# A nanobody against a BLUF domain protein

An arginine on a loop of the target meets the starting nanobody through a salt bridge, side-chain packing and hydrogen bonds. Beside it lies a largely hydrophobic patch where helix meets strand. The target is a BLUF domain-containing protein from an unclassified Novosphingobium.

Target sequence: MRSVIYASTATRLLDPTEQMALEAQSEGRNAMLGLTGLLLYNGHCFLQLLEGDADPLQTVMASIARDSRHRAITILRNEPCAAAECPGWAMRLLVTPLARTGSMDRFVRELPMTMALATRQMFAGFVALQHAPHV

Starting nanobody: QVQLVESGGGLVQPGGSLRLSCAASGFPLSRYLMSWVRQAPGEGFEWVSSIFLFDKTYDGDSAKGRFTTSRDDAKNTLYLQMSNLQPEDTGVYYCATGGGVGRVDYFDSWGQGTQVTVSS

Predicted complex (target, then binder):
Amino acid sequence: MRSVIYASTATRLLDPTEQMALEAQSEGRNAMLGLTGLLLYNGHCFLQLLEGDADPLQTVMASIARDSRHRAITILRNEPCAAAECPGWAMRLLVTPLARTGSMDRFVRELPMTMALATRQMFAGFVALQHAPHV
Amino acid sequence: QVQLVESGGGLVQPGGSLRLSCAASGFPLSRYLMSWVRQAPGEGFEWVSSIFLFDKTYDGDSAKGRFTTSRDDAKNTLYLQMSNLQPEDTGVYYCATGGGVGRVDYFDSWGQGTQVTVSS
Repeated sequence: MRSVIYASTATRLLDPTEQMALEAQSEGRNAMLGLTGLLLYNGHCFLQLLEGDADPLQTVMASIARDSRHRAITILRNEPCAAAECPGWAMRLLVTPLARTGSMDRFVRELPMTMALATRQMFAGFVALQHAPHV
Repeated sequence: QVQLVESGGGLVQPGGSLRLSCAASGFPLSRYLMSWVRQAPGEGFEWVSSIFLFDKTYDGDSAKGRFTTSRDDAKNTLYLQMSNLQPEDTGVYYCATGGGVGRVDYFDSWGQGTQVTVSS
């Protein structure tokens, strides 16, 4: 199986209804294709882990490439892996803590226990990023 | 610095062929969604094609069956092989990144373009 991580820039702010629709759409597709993953959204950018076989991953990445909710998609990982880091998670959308209440420890506890340290550090680092003053 | 430089344009007769090149520097183009877009004189931009992860290509209606997008990761170069060119294919051809499939907006980086002229 393969592990893919990408980052991208949101083209607009997603409200909670749009966030729920995004999670439901991604979860349904991933479940049918035998994929697992995690999608992180901070109001400005996405960071997504996708895990599974190469052909299903290509199918989902094609849908992701067409998605108008983001742009500037950058591949951060594309490598073989022995086991899923997010087993049983067809897709989980995590909306990061706001700066005012941002407890890194709380966020890290929401990540799967099976997630590798390097992957946890990448996702934790994303939460710590500053993007723009109006965020 | 991120830089994109298109080349390979020129004047051709209808039915002719051209291969456009886009040399990228400052980033590995294999990690990004790359697009070809074009602009006819006095017209808006038209998305031609994109290439992304696993070398998957996405073709606009004007490109299907006639144009092939590819890349050479060792040379960090994007290609557009065009065949059976017609006068309506005349325009400036750009490579770009930072956008998405089928889109002509939100590009972070563009080349200066290469002119393609198909004379009847």

Every structure and binding effect here is computed, so however plausible, none has been measured. Residues are numbered sequentially along each chain, without an antibody scheme. Mutations are always in the nanobody, and each variant is built from and compared with the incumbent, the best design so far.

## The target's loop and neighboring strand

Do Leu33→Pro and Gly100→Trp improve predicted binding? Leu33 in CDR1 rests on target Ala65, while Gly100 in CDR3 has no steady contact. No, they make it far worse, and no reliable pose emerges. Proline may distort CDR1, or tryptophan may be too bulky.

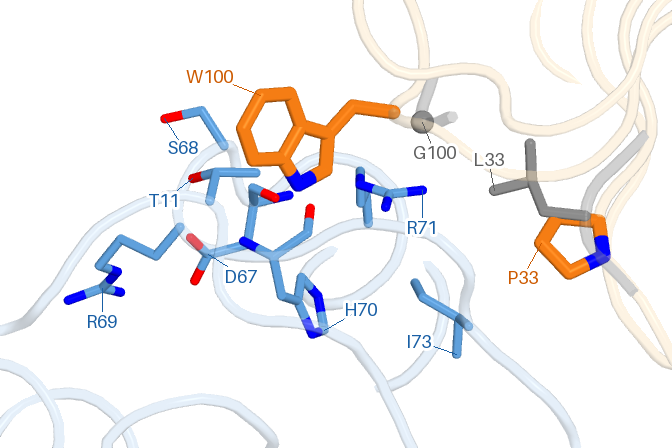
Gly100→Trp and Leu33→Pro overlaid on the earlier pose, with old side chains gray, new ones orange and target residues, including Ser68, Arg71 and Ile73, blue. Throughout, dashed lines are the polar contacts of just the one model drawn; the text goes by what most predictions agree on, which may be fewer bonds.

Do Tyr32→Ile and Gly98→Phe improve the fit? Tyr32 packs against target Thr74, and Gly98's backbone hydrogen-bonds to target Arg71 and Ala72. No, predicted binding worsens sharply, leaving the pose uncertain. A backbone held so close to the target may have no room for a ring.

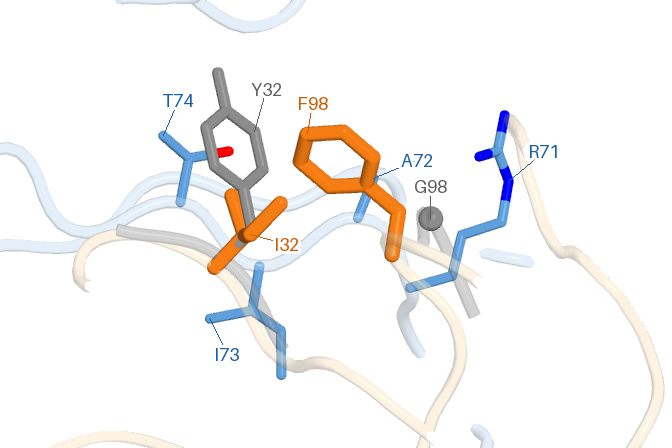
Gly98→Phe and Tyr32→Ile beside target Arg71, Ala72 and Thr74.

Suppose our budget covers only variants that improve binding. Does Gly98→Phe with Tyr106→Arg qualify? Both original residues hydrogen-bond to target Arg71 through their backbones, and Tyr106 also leans on it. It doesn't; predicted binding plunges, with no dependable pose. Besides possible crowding at 98, the new arginine could repel the target's.

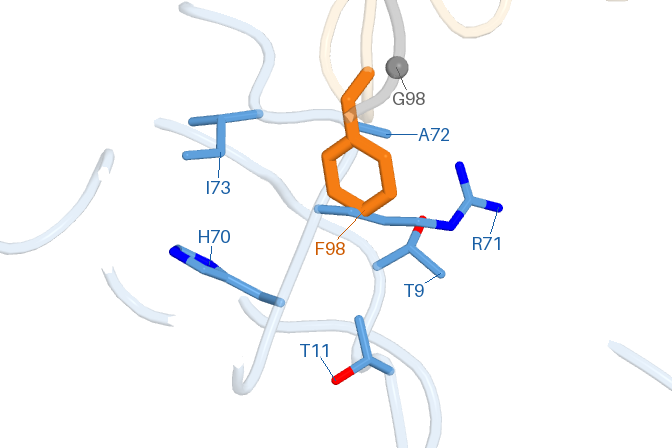
Gly98→Phe overlaid on the earlier pose near target His70, Arg71 and Ala72.

Do Arg31→Val and Gly98→Trp improve binding? Arg31 pairs backbone to backbone with target Ile75, as Gly98 does with Ala72. No, the prediction is far worse, and the binder has no convincing placement. Each aromatic tried at 98 shares this result, suggesting that space is tight, though none comes alone.

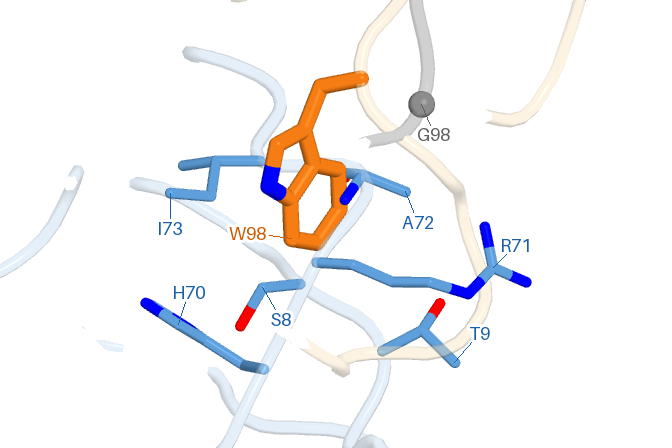
Gly98→Trp overlaid on the earlier pose near target Thr9, Arg71 and Ala72.

## The hydrophobic patch and its borders

Do Leu53→Lys and Phe54→Tyr, both in CDR2, improve complementarity? Leu53 nestles among target Val4, Met61, Ile75 and Asn78, and Phe54 covers target Leu57 and Gln58. No, predicted binding worsens greatly, without a trustworthy pose. Burying lysine's charge among mostly nonpolar neighbors is a likely cost.

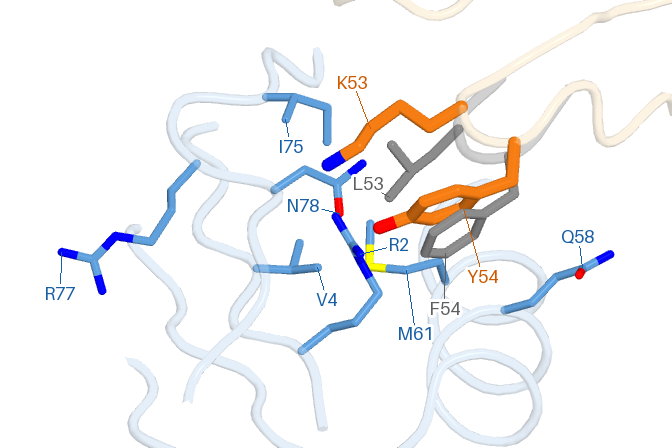
Phe54→Tyr and Leu53→Lys overlaid on the earlier pose near target Val4, Gln58, Met61 and Ile75.

Does Arg31→Asn with Gly100→Val earn a place in the budget? Arg31 offers a backbone bond to target Ile75, and Gly100 nothing steady. It does; predicted binding goes up, and this variant becomes the incumbent. Asn31 keeps the bond and also packs against Ile75, while Val100 reaches target Arg66. Either addition could explain the gain, with valine plausibly suiting the nonpolar stem of the arginine.

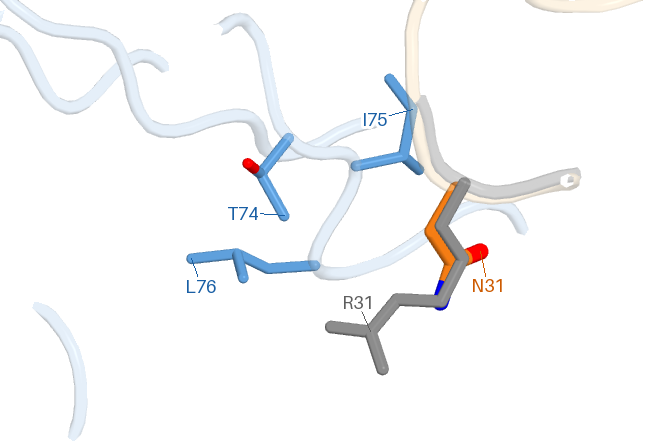
Arg31→Asn beside target Thr74, Ile75 and Leu76.

Do Tyr32→Phe and Asp108→Phe improve binding? Tyr32 lies against target Thr74, and Asp108 in CDR3 forms the salt bridge with target Arg71. No, predicted binding is far worse, and the pose is unresolved. Losing the charge pair seems a larger disturbance than losing a hydroxyl.

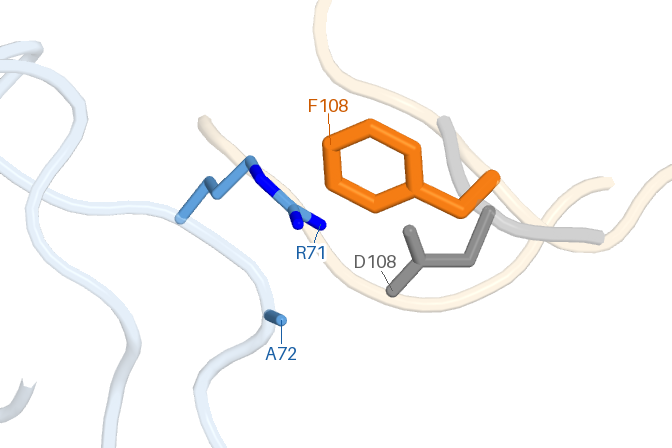
Asp108→Phe overlaid on the earlier pose near target Arg71 and Ala72.

Do Leu53→Ile and Tyr58→Phe improve the fit? Leu53 occupies the patch around target Val4 and Met61, while the incumbent's Tyr58 in CDR2 rests only on target Ala62. Yes, predicted binding improves, and both mutations carry forward into a new incumbent. Ile53 keeps leucine's partners, and Phe58 spans target Ala62, Ala65 and Arg66.

Elsewhere, binder Lys56 gains contact with Ala62 and Val100 with target Ser68, while Leu33 loosens from Ala65 and Gly99 loses its backbone bond to target Ala72. A ring without a hydroxyl may sit better on the helix's alanines, but the credit cannot be separated from isoleucine's.

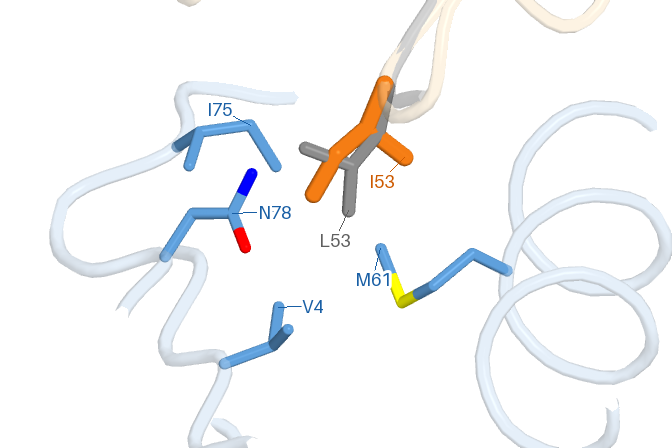
Leu53→Ile among target Val4, Met61, Ile75 and Asn78.

Is Ile53→Tyr with Asp108→Tyr worth paying for? Ile53 fills the hydrophobic patch, and Asp108 pairs with target Arg71. It isn't; predicted binding falls steeply, and the pose shifts. Tyr53 trades target Ile75 for Leu57 and Gln58, and Tyr108 merely packs against Arg71. Binder Phe54 loses Leu57, Lys56 loses Ala62, and Gly98 loses its bond to Arg71. The larger residue at 53 may displace its neighbors just as the salt bridge disappears.

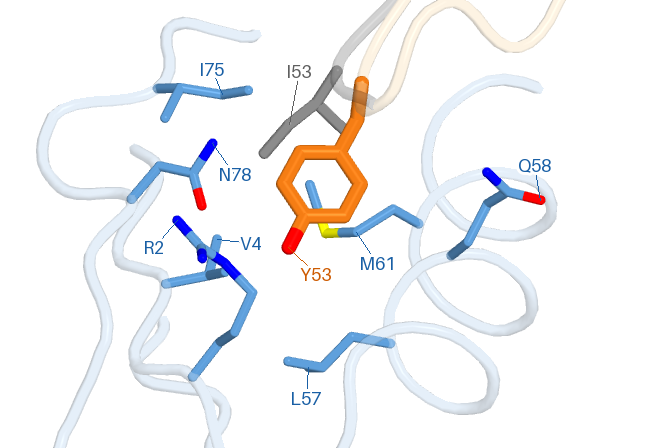
Ile53→Tyr among target Val4, Leu57, Gln58 and Met61.

Do Leu33→Pro and Phe52→Ser improve binding? Leu33 now only grazes target Ala65 and Ile73, whereas Phe52 in CDR2 packs against both, plus Met61 and Ile75. No, the prediction is much worse, with no credible pose. Serine probably leaves this nonpolar surface uncovered, and proline may add strain.

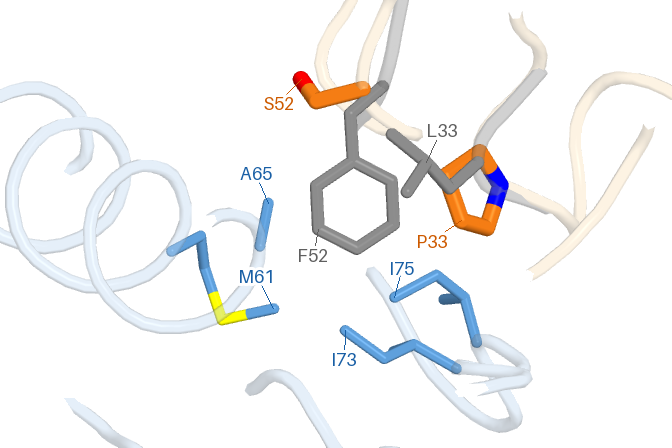
Phe52→Ser and Leu33→Pro overlaid on the earlier pose near target Met61, Ala65, Ile73 and Ile75.

Do Phe54→Tyr and Val100→Asp improve complementarity? Phe54 touches target Leu57 and Gln58, and Val100 lies against target Arg66, Ser68 and Arg71. No, predicted binding worsens markedly. Tyr54 keeps its partners and adds packing and a hydrogen bond with target Asn78, and binder Leu33 regains Ala65, but Asp100 only brushes the target. Despite the nearby arginines, aspartate forms no salt bridge, so lost packing may be the cost.

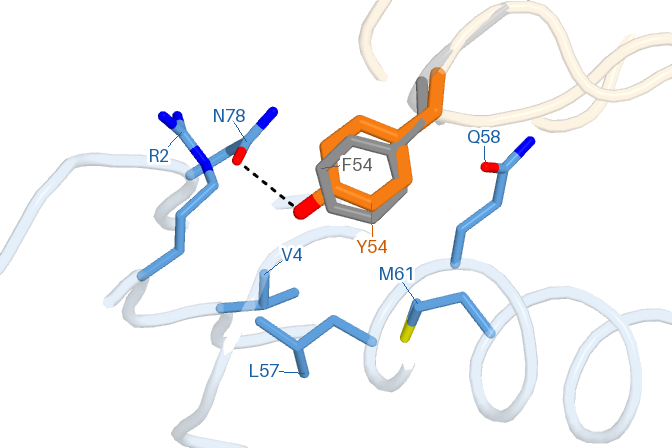
Phe54→Tyr beside target Leu57, Gln58 and Asn78.

Does Ile53→Pro with Asp108→Asn make the budget? Ile53 sits among target Val4, Met61, Ile75 and Asn78, and Asp108 holds Arg71. It doesn't; predicted binding drops heavily, and the nanobody adopts a different pose. Pro53 has no steady contact, and Asn108 lands on target Ala128. Removing both the hydrophobic plug and the charge probably leaves too little to hold the original arrangement.

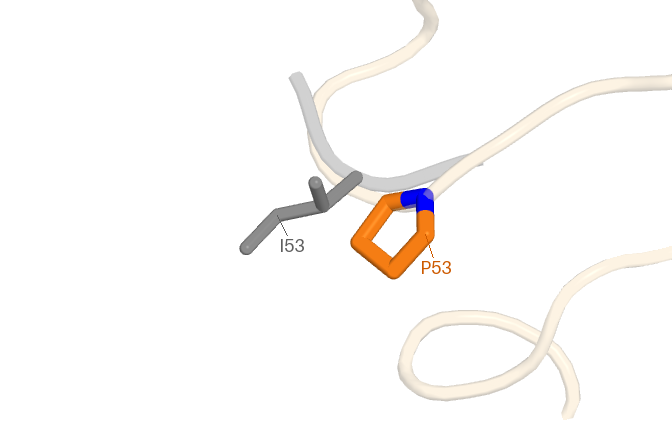
Ile53→Pro with the earlier binder laid onto the new pose and no target residue near enough to draw.

## The helix face and the adjoining loop

Do Phe54→Ser and Gly99→Arg improve binding? Phe54 covers target Leu57 and Gln58, while Gly99 in CDR3 skims target Arg71 and Ala72. No, predicted binding is far worse, with no settled pose. Serine gives up the ring's surface, and arginine may bring unwelcome bulk and charge near Arg71.

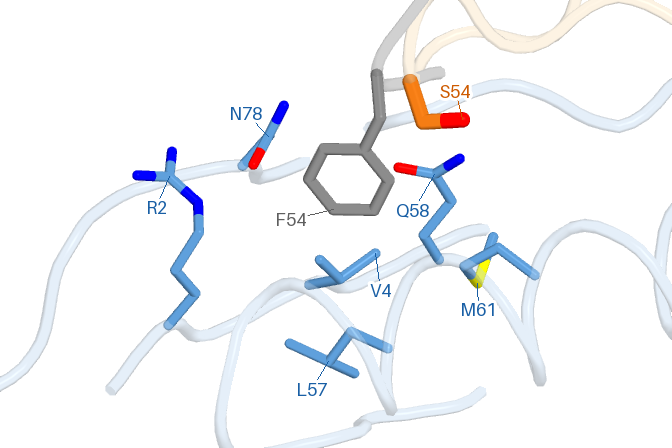
Phe54→Ser overlaid on the earlier pose near target Leu57, Gln58 and Met61.

Do Lys56→Arg and Val101→Asn improve the fit? Lys56 touches target Ala62, while Val101 in CDR3 packs against target Ala65 and Arg66 and bonds to Ala65's backbone. No, predicted binding deteriorates badly, and the placement is unreliable. Since arginine preserves lysine's charge, making position 101 polar is the likelier cause.

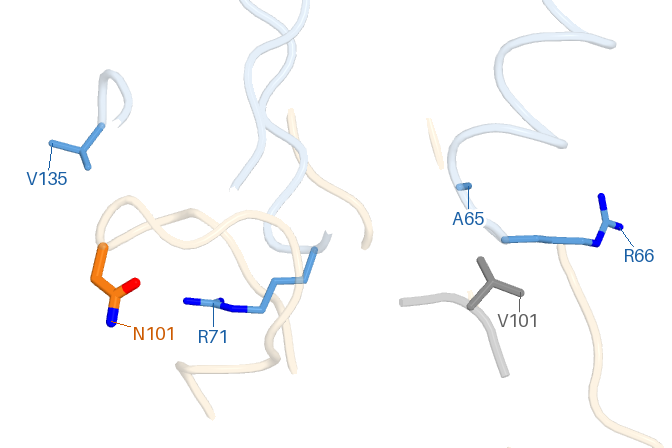
Val101→Asn overlaid on the earlier pose near target Ala65, Arg66 and Arg71.

Would Phe54→Thr with Tyr106→His justify the expense? Phe54 rests on target Leu57 and Gln58, while Tyr106 packs against target Thr11 and Arg71 and bonds to the latter through its backbone. It wouldn't; predicted binding goes far down, with no firm pose. Both replacements are smaller and more polar, so both may sacrifice packing.

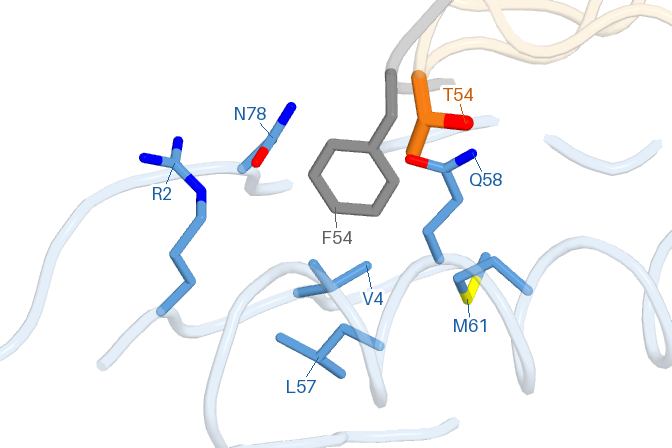
Phe54→Thr overlaid on the earlier pose near target Leu57, Gln58 and Met61.

Do Tyr32→Phe and Phe58→Leu improve binding? Tyr32 meets target Thr74, and Phe58 spans target Ala62, Ala65 and Arg66. No, they make predicted binding worse. Phe32 still meets Thr74, but Leu58 only skims the helix, and binder Asn31 stops packing against Ile75. Binder Phe54 gains target Arg2, Lys56 gains target Gln58, and Gly99 recovers its bond to Ala72, evidently without compensating. Leucine may cover the helix less well than a flat ring does.

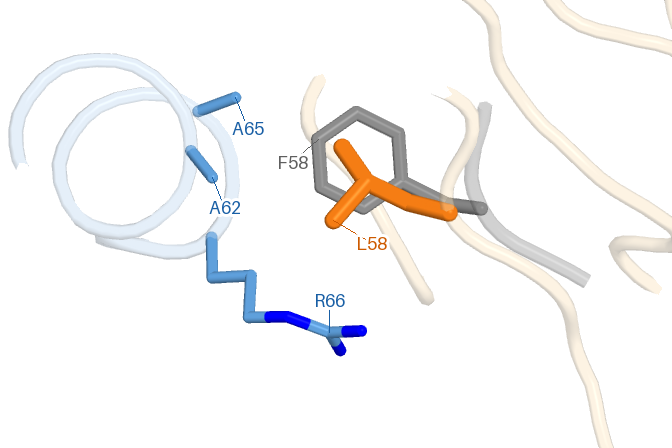
Phe58→Leu beside target Ala62, Ala65 and Arg66.

Do Phe52→Tyr and Phe58→Leu improve complementarity? Phe52 sits among target Met61, Ala65, Ile73 and Ile75, and Phe58 lies along the helix. No, predicted binding worsens drastically, with no believable pose. Because the previous variant keeps a pose with Leu58, suspicion falls on a hydroxyl at 52 entering nonpolar surroundings.

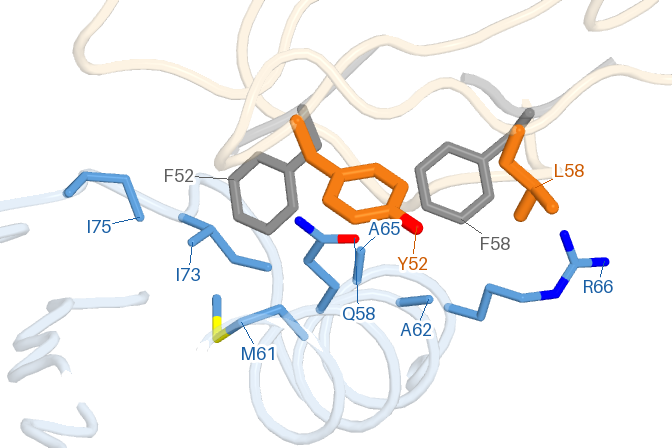
Phe52→Tyr and Phe58→Leu near target Met61, Ala62, Ala65 and Ile75.

Does Leu33→Asn with Gly99→Pro qualify for the budget? Leu33 lightly touches target Ala65 and Ile73, as Gly99 does Arg71 and Ala72. It doesn't; predicted binding falls a long way, and the pose is in doubt. Such faint contacts don't explain the loss, though both residues may help shape their loops.

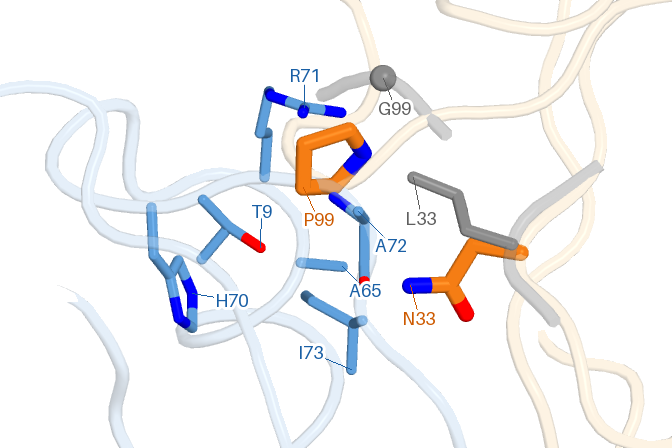
Gly99→Pro and Leu33→Asn overlaid on the earlier pose near target Ala65, Arg71, Ala72 and Ile73.

## The whole interface

The best design carries Arg31→Asn, Leu53→Ile, Tyr58→Phe and Gly100→Val. It is predicted to bind far better than the start, with a confidently modelled interface.

Final nanobody: QVQLVESGGGLVQPGGSLRLSCAASGFPLSNYLMSWVRQAPGEGFEWVSSIFIFDKTFDGDSAKGRFTTSRDDAKNTLYLQMSNLQPEDTGVYYCATGGVVGRVDYFDSWGQGTQVTVSS

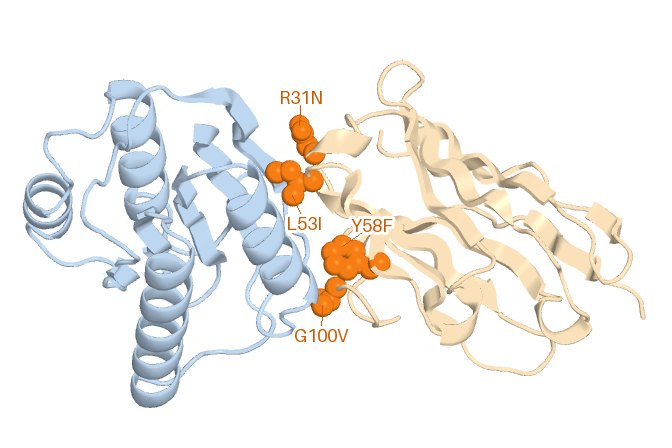
The final complex, with the target pale blue, the binder pale orange and side chains that differ from the start as orange spheres.

Every variant pairs mutations, so lessons about single positions are inferences. Over the target's hydrophobic patch and helix, the predictions favor nonpolar binder residues: phenylalanine at 52, 54 and 58, isoleucine at 53, and valine at 100 and 101. Along the strand, they favor Asn31 pairing with target Ile75 and Tyr32 resting on target Thr74. Around target Arg71, they favor Asp108 for the salt bridge, Tyr106 for packing, and glycine at 98 and 99 for a close backbone approach.

The same predictions argue against bulk at 98, proline at 33, 53 or 99, polar or charged replacements for the nonpolar contacts, and removing the negative charge at 108.